The target is ferredoxin--NADP reductase from Oenococcus oeni.

Target sequence: MDNEIFDIAIIGAGPAGLFAQFYAGLRELKTALIEATPRIGGQITALYPEKTILDVAGFLGISGRDLVNELKLQTDLVDSKTFLNSEVTNLKKIASHFEIEINHHASFLAKSVIIASGNGSFSPRKIDVPGSSEAEQSGMLTYLLPGLSEVADKDFAVVGGGNTAVDYAVELIDHDCHVSLIHRRDNFRAMESSVTKLKNSRRTNFLTPMKITGLSPKKEKLEIELQSVPDGAVKRVSVDRLIGGFGFTASSRTINQWEEFPEQFNQGFLTNEAQMTSIAGIFAIGDASIYPGKSDLIATAFGEAPTAINQAVNYFDPDRGGPQHSTSLNKKEVFKHDRIKSRYNS

Starting minibinder: MEVKIEVRIRKDGTTFEYVYFVDSPEELRLILEFLLWLLEFENPEEVEIRVRADDPELAREILERLREILRELGFRNVRIETRGNEITLRAER

Folding the sequences together gives this model.
């Protein structure tokens, strides 16, 4: 199992990476989709899931959330592997393959690599209070949602007043967590429907207007010291985890530590018309790629993904033959999908 | 050529910051095209862009281009302030 070699490793599960995973499945390739965060959808899901996107072909307006859901439905039609909570911490050439290191620990091999991680990392804005470094090192302070499969009944705190913090809180209560929502004001600058959902939930505790003044990781829990904004009164709460929802800034720290680090221009990887980077067998698509005349649109990334996949096949298996049509999938399995059945039966 | 571009946007009470370092005219063109996409996609309430360049005339050319971008995207009250070799552009909807 760990000795298996993937045809293509796809780094990043934003729209570009998701479509590349689907298209590679249509080519019957063995792929690994690798995402550093616990969720697919990339920056769309993390930052602006409710924003209407007007320039994705085939949709007369679609929210970021709905776009990711449609892409997920496509990837569900193909047999591929997705690794969440998996940061690529090193990329190294070994003979004719690439070794992809995950979380400084595990690794696997691929014949080619597609970088779809966006234009630099958007790093979360971090809290800076006494004890915050220790809390982060312990894993009790994070800035992204954890994997949601085993979080039921855990106590979370989320700090922030915008869509990021509110969206984190909504996801947590939808997975049966208890959430203390901490903000320096009583009003939230977030989607009204989401705030209302939190106010109507027995699982939400609003700690506003308050600010965090200290963090103390204990053996099993994180102690949070809060200060009331109006009168300075101190309060302490204990939670399993604290998640910071303060928004993001650009960062490229981890990627530039790879042994195989392709040539960059302004945090994007320079590519040719085949989407190949300066390193043979490594490709870049979406906002991770840059070239003369590039438009940084989702529609452009959707065109780049098939090019990169087909050129990766040319790289590692030039005798394989040209791309197959989507109709090469088992039509009976595809027609069993509820969406597709509804279209043909109505 | 050394140009630093700092972009701060505010959307729904949250502030996001972006920093770009530009070493060539080709990089500058590509960064400006990327900023157009970013601002269109984010659709923020407020934008602040600071440009620091060794050549003050280059900094003004960059901000004129950014000013045009913001007007095309529907921002109003675009204001420019200059302090030494740093030029700040502010706009809001």
């Amino acid at each position: 199992m760990d000795n298996e070699i993937f045809d293509i490793a796809i780094i990043g599960a934003g729209p570009a990476g998701l479509f590349a995973q689907f298209y590679a499945g249509l080519r019957e390739l063995k792929t690994a989709l690798i995402e550093a965060t616990p969720r697919i959808g990339g920056q769309i899901t993390a930052l602006y899931p409710e924003k209407t996107i007007l320039d994705v072909a085939g949709f007369l307006g679609i929210s970021g959330r709905d776009l990711v859901n449609e892409l997920k439905l496509q990837t569900d039609l193909v047999d591929s592997k997705t690794f969440l909570n998996s940061e690529v911490t090193n990329l190294k050439k070994i003979a004719s393959h690439f070794e992809i290191e995950i979380n400084h620990h595990a690794s696997f091999l691929a014949k080619s690599v597609i970088i779809a991680s966006g234009n630099g990392s958007f790093s979360p804005r971090k809290i800076d209070v006494p004890g915050s470094s220790e809390a982060e090192q312990s894993g009790m302070l994070t800035y992204l949602l954890p994997g949601l499969s085993e979080v039921a009944d855990k106590d979370f705190a989320v700090v922030g007043g915008g869509n990021t913090a509110v969206d984190y809180a909504v996801e947590l209560i939808d997975h049966d967590c208890h959430v203390s929502l901490i903000h320096r004001r009583d009003n939230f600058r977030a989607m009204e429907s989401s705030v209302t959902k939190l106010k109507n939930s027995r699982r939400t505790n609003f700690l506003t207007p308050m600010k965090i003044t200290g963090l103390s990781p204990k053996k099993e829990k994180l102690e949070i010291e809060l200060q009331s904004v109006p009168d300075g009164a101190v309060k302490r709460v204990s939670v399993d985890r604290l998640i910071g929802g303060f928004g993001f800034t650009a960062s490229s720290r981890t990627i530039n530590q790879w042994e195989e680090f392709p040539e960059q221009f302004n945090q994007g990887f320079l590519t040719n018309e085949a989407q190949m980077t300066s390193i043979a067998g490594i490709f870049a698509i979406g906002d991770a790629s840059i070239y003369p005349g590039k438009s940084d649109l989702i529609a452009t990334a959707f065109g780049e993904a098939p090019t990169a996949i087909n050129q990766a096949v040319n790289y590692f298996d030039p005798d394989r033959g040209g791309p197959q049509h989507s109709t090469s999938l088992n039509k009976k399995e595809v027609f069993k999908h509820d969406r597709i059945k509804s279209r043909y039966n109505s | 050529m050394e140009v630093k571009i700092e972009v701060r946007i505010r959307k729904d009470g949250t502030t996001f910051e972006y920093v770009y370092f530009v070493d060539s005219p080709e990089e500058l063109r590509l960064i400006l095209e990327f900023l157009l996409w970013l601002l269109e996609f984010e659709n923020p309430e407020e934008v602040e862009i600071r440009v620091r360049a060794d050549d003050p005339e280059l900094a003004r050319e960059i901000l004129e281009r950014l000013r045009e971008i913001l007007r095309e995207l529907g921002f109003r009250n675009v204001r420019i302030e200059t302090r030494g070799n740093e030029i700040t552009l502010r706009a809001e909807r």

All structures and outcomes here are computed predictions, not measurements.

In which direction does V19->E, in the binder's second strand, shift affinity for the target?

Prediction: Neither; it likely stays just as poor. With valine or glutamate here, the binder finds no reliable position on the target, so the starting design remains the incumbent.

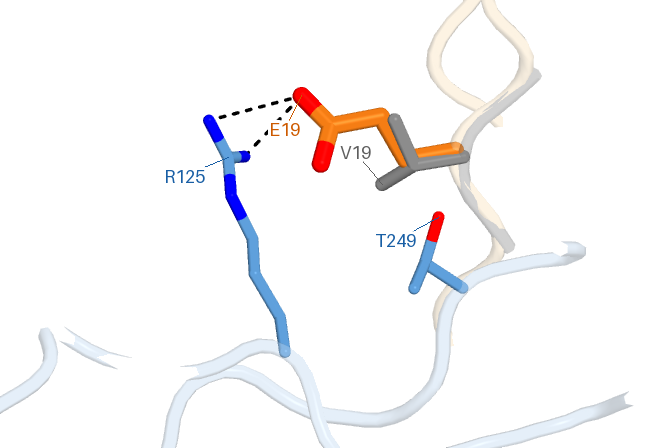
V19->E near target R125 and T249, with the old binder laid onto the new pose, the old side chain gray, the new one orange and target residues blue. Here and below, any dashes link polar atoms that lie close in one sampled model; the text goes by what most predictions agree on, which may be fewer bonds.

Suppose F41->W were present in the binder's first helix. Would it become a poorer binder?

Prediction: No, about as poor as before. The larger ring still yields no convincing complex and is dropped.

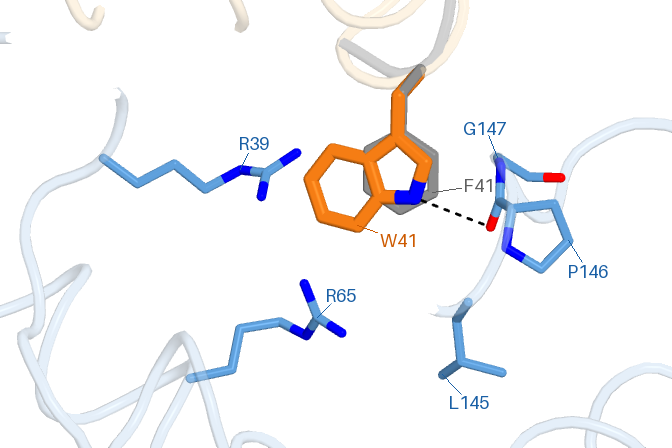
F41->W near target R39, R65 and L145 to G147, with the old binder overlaid on the new pose.

Will the target be bound less tightly after F41->E?

Prediction: No, far more tightly. Yet binder E41 makes no lasting contact with the target, so its contacts do not explain the gain. This mutant becomes the incumbent.

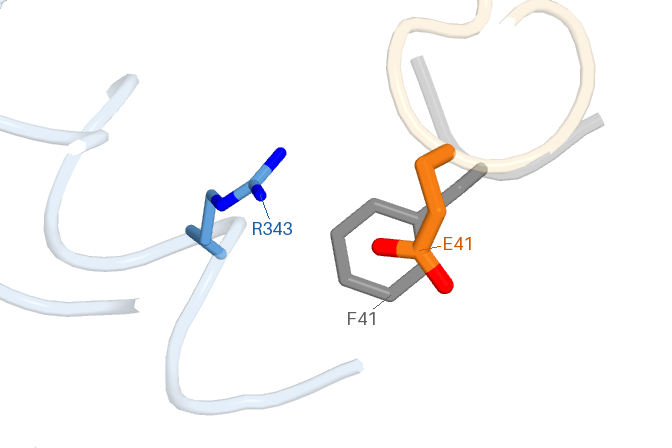
F41->E near target R343, with the old binder overlaid on the new pose.

Is the F16->H/V19->L/Y20->Q/E41->D mutant a stronger or weaker binder than the incumbent?

Prediction: Weaker. On the binder's second strand, H16 adds hydrogen bonds to target V78 and S80, and L19 adds packing against target K81. However, Q20 loses the tyrosine's packing and hydrogen bond with target P38, while binder D41 stays unengaged. Removing two aromatic rings may cost more than the new bonds repay, though no mutation is isolated. None is kept.

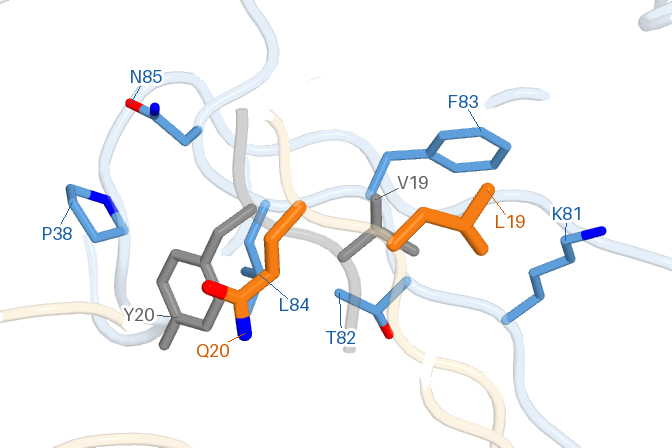
V19->L and Y20->Q with target P38 and K81 to N85.

If we introduced Y20->L/R29->N/F34->I, should we expect the binder to improve?

Prediction: No, expect a steep decline. In the incumbent, Y20 touches target P38, while on the first helix R29 hydrogen-bonds to the backbone of target Q137 and F34 rests against target P38, R39 and L144. With all three shortened, no dependable binding position remains, perhaps because several supports go at once. The incumbent stays.

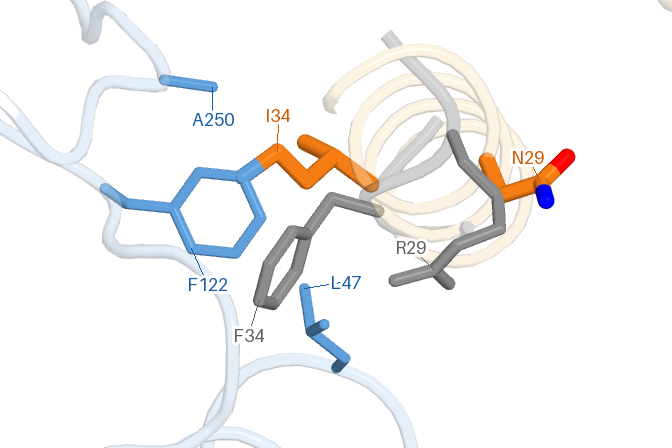
F34->I and R29->N with target L47, F122 and A250, the old binder overlaid on the new pose.

Compare the F16->K/V19->W/Y20->F/E41->F mutant with the incumbent: which binds the target more tightly?

Prediction: The mutant, which takes over. Where binder F16 only lay against target D76, K16 adds a salt bridge to it and hydrogen bonds to target T75. Binder W19 reaches target M1, and F20 keeps target L84 but lets go of P38. The restored F41 settles against the target helix at N69, K72 and L73. Glutamate at 41 is thus dispensable in this setting, though the credit cannot be divided among the four mutations.

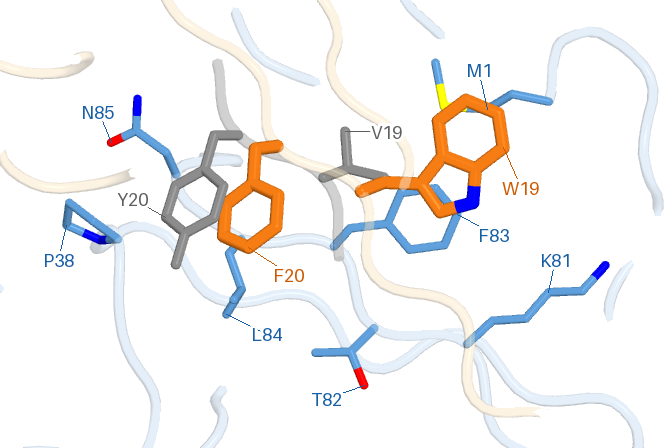
V19->W and Y20->F with target M1, P38 and K81 to N85.

In which direction does W19->E/W37->E/L38->I shift affinity?

Prediction: Upward, likely by a lot. Binder E19 gives up target M1 for a salt bridge with target K81, keeping its backbone pairing with the target strand. On the first helix, W37 only grazed target N69, whereas E37 forms a salt bridge with target R39. Binder position 38 remains marginal, and binder K11 gains a salt bridge to target D76. Matching charges plausibly drives the gain, and all three mutations carry forward. Recall that E19 did nothing for the starting design: a salt bridge needs a pose that brings its partners together.

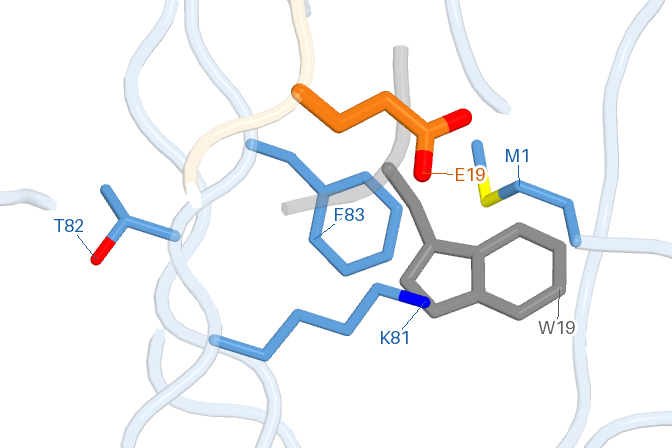
W19->E with target M1, K81, T82 and F83.

Suppose T14->K/F41->W were present. Would this be a poorer binder?

Prediction: No, about as good as before. On the second strand, K14 gains a salt bridge to target E333 but forfeits the threonine's hydrogen bond to the backbone of target D76. Binder W41 trades packing for a hydrogen bond at target N69. These exchanges may cancel, and the incumbent stays.

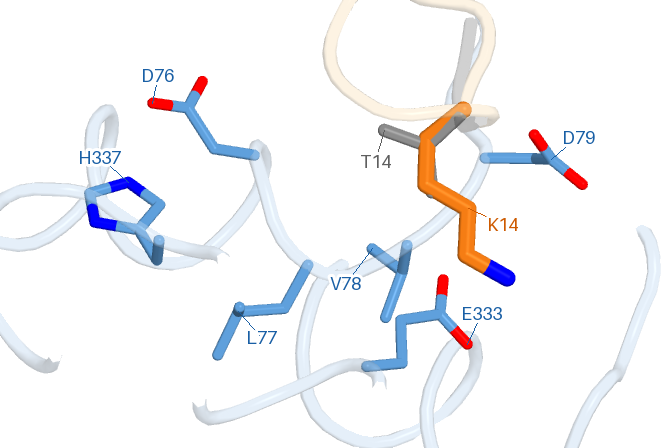
T14->K with target D76 to D79, E333 and H337.

Will the target be bound less tightly after T15->K/L30->F/F41->W?

Prediction: No, about equally tightly. Binder position 15 holds target D79 and S80 through its backbone, which lysine does as threonine did. On the first helix, F30 adds target P146 to the leucine's contact with T142, and W41 gains target I40 and a hydrogen bond to N69 but leaves L73. The extra bulk brings no evident net benefit and is not kept.

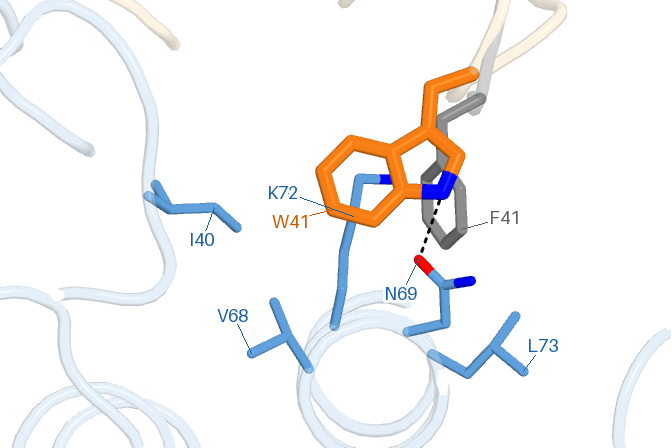
F41->W with target I40, V68, N69, K72 and L73.

Is the T14->F/F41->L mutant a stronger or weaker binder than the incumbent?

Prediction: Weaker. Binder F14 still lies against target L77 and V78 and reaches E333, but lacks the hydroxyl that bonded to the backbone of target D76. Binder L41 meets the same target residues as the ring it replaces. The binder also shifts, and its K11 leaves target D76 for D338. A loosened hold on that target helix may be responsible, through either mutation. Both are dropped.

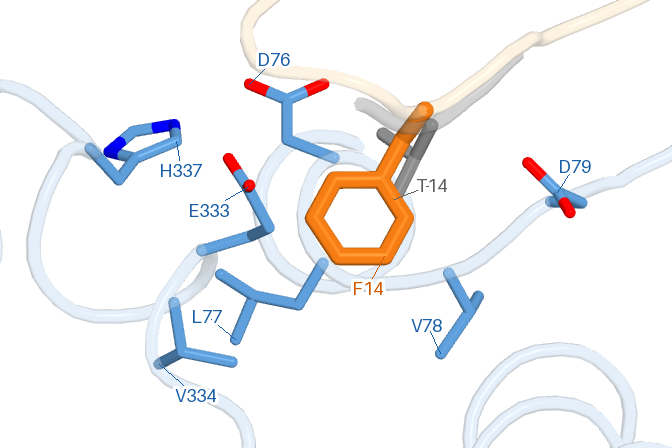
T14->F with target D76 to D79, E333, V334 and H337.

If we introduced E19->Y/F34->Y/F41->W, should we expect improvement?

Prediction: No, expect no meaningful change. Binder Y19 exchanges the salt bridge with target K81 for packing against target M1. Binder Y34 keeps the phenylalanine's contacts, adding target G147 and a hydrogen bond to the backbone of target L145. Meanwhile, W41 loses target N69, and binder F21 loses its backbone pairing with target L84. Gains and losses seem to balance, so the incumbent stays.

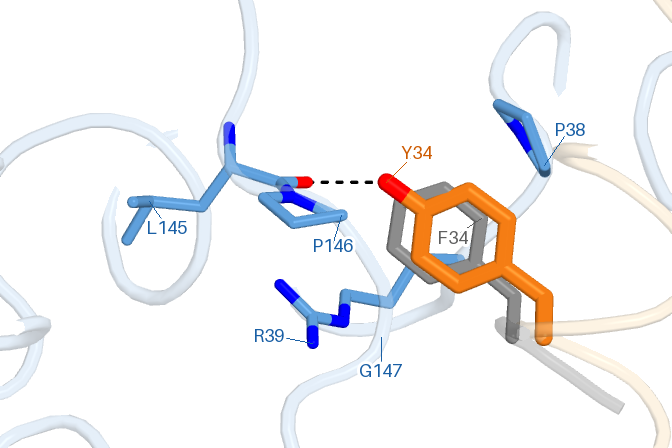
F34->Y with target P38, R39 and L145 to G147.

Compare the E19->Y/F34->L/I38->L mutant with the incumbent: which binds more tightly?

Prediction: The mutant, slightly, and it becomes the incumbent. Binder Y19 lies against target K81 and F83; a ring along the lysine's hydrocarbon stem may make up for the lost salt bridge. Binder L34 retains target P38 and R39 and swaps P146 for G147, while binder L30 takes up target P146. The faint touch of binder I38 on target L84 disappears with leucine. These contacts single out no cause for the small gain.

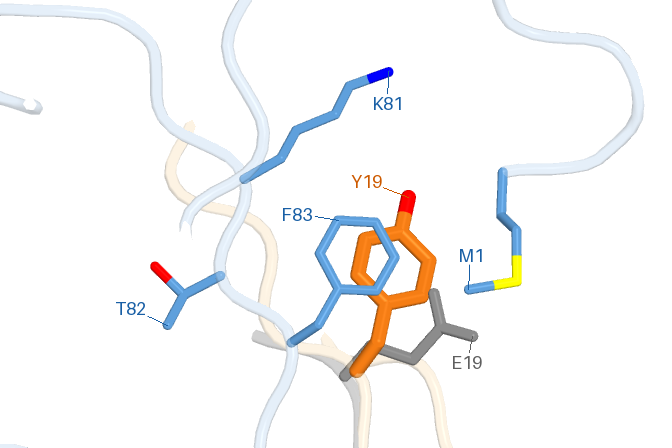
E19->Y with target M1, K81, T82 and F83.

In which direction does T15->Y/E26->H/E37->H shift affinity?

Prediction: Downward, likely by a lot. Binder Y15 preserves the backbone bonds to target D79 and S80. On the first helix, H26 only brushes target S133 and Q137, where glutamate packed against the latter, and H37 loses both target G147 and the salt bridge to target R39. Binder K11 also parts from target D76. Mostly uncharged, histidine is a poor substitute for glutamate beside an arginine, making position 37 a plausible but unproven cause. The mutant is discarded.

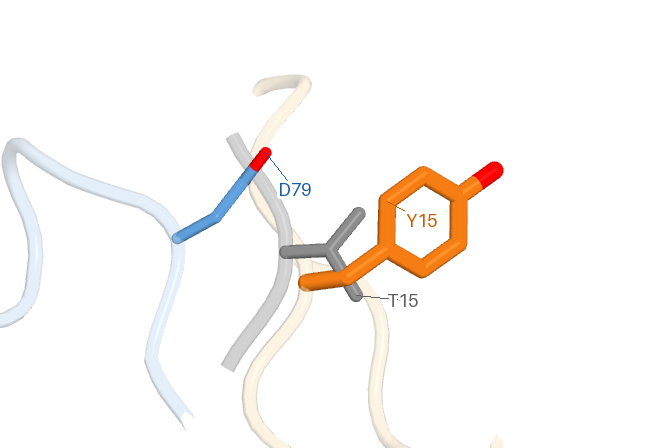
T15->Y with target D79.

Suppose F41->W alone were present in the incumbent. Would it become a poorer binder?

Prediction: No, about as good as before. Either ring rests against target N69, K72 and L73. Elsewhere, binder K11 loses target D76 and gains a backbone hydrogen bond to target R339. The site appears to accept tryptophan without rewarding it, so F41 stays.

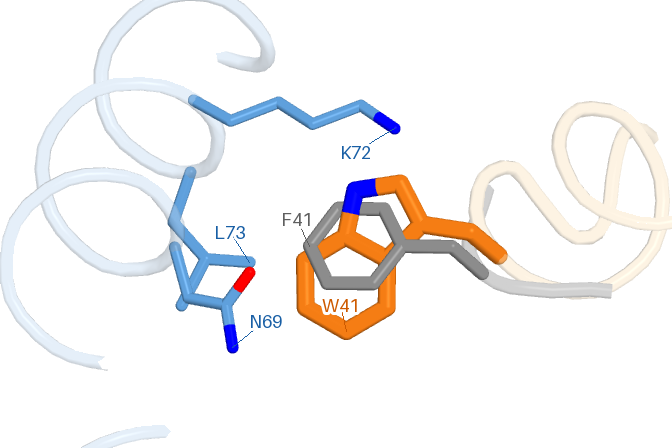
F41->W with target N69, K72 and L73.

The best design overall is the E19->Y/F34->L/I38->L mutant, which differs from the start by F16->K/V19->Y/Y20->F/F34->L/W37->E. It is predicted to bind far better than the start, with a confidently modelled interface.

Final sequence: MEVKIEVRIRKDGTTKEYYFFVDSPEELRLILELLLELLEFENPEEVEIRVRADDPELAREILERLREILRELGFRNVRIETRGNEITLRAER

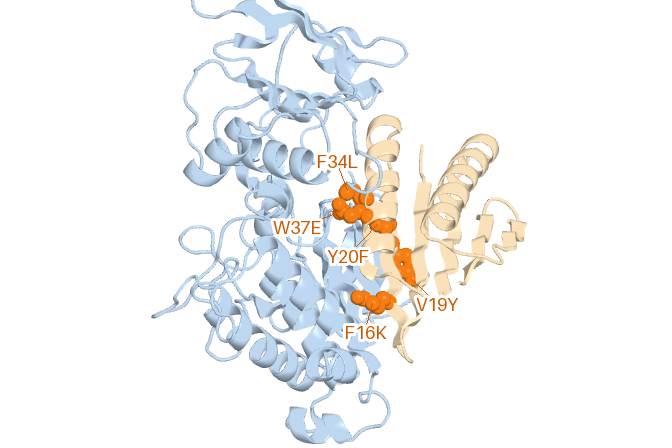
The whole final complex, with the target pale blue, the binder pale orange and side chains that differ from the start as orange spheres.

What does this target want from a binder? The predictions favor a strand whose backbone, at binder positions 15, 17 and 19, pairs with target S80, T82 and L84. Around target D76, they favor lysines at binder positions 11 and 16 and a hydrogen-bonding threonine at 14. Binder position 19 can meet target K81 with either glutamate or tyrosine, and phenylalanine at 20 covers target L84.

On the binder's first helix, they favor glutamate at 37 facing target R39, leucine or an aromatic ring at 34 against target P38 and R39, and phenylalanine or tryptophan at 41 against target N69, K72 and L73.

They disfavor shortening binder positions 20, 29 and 34 together, trading the rings at 16 and 20 for histidine and glutamine, pairing phenylalanine at 14 with leucine at 41, and replacing the glutamates at 26 and 37 with histidine. Most of these preferences come from combined mutations, so the predictions support the combinations more firmly than any single residue.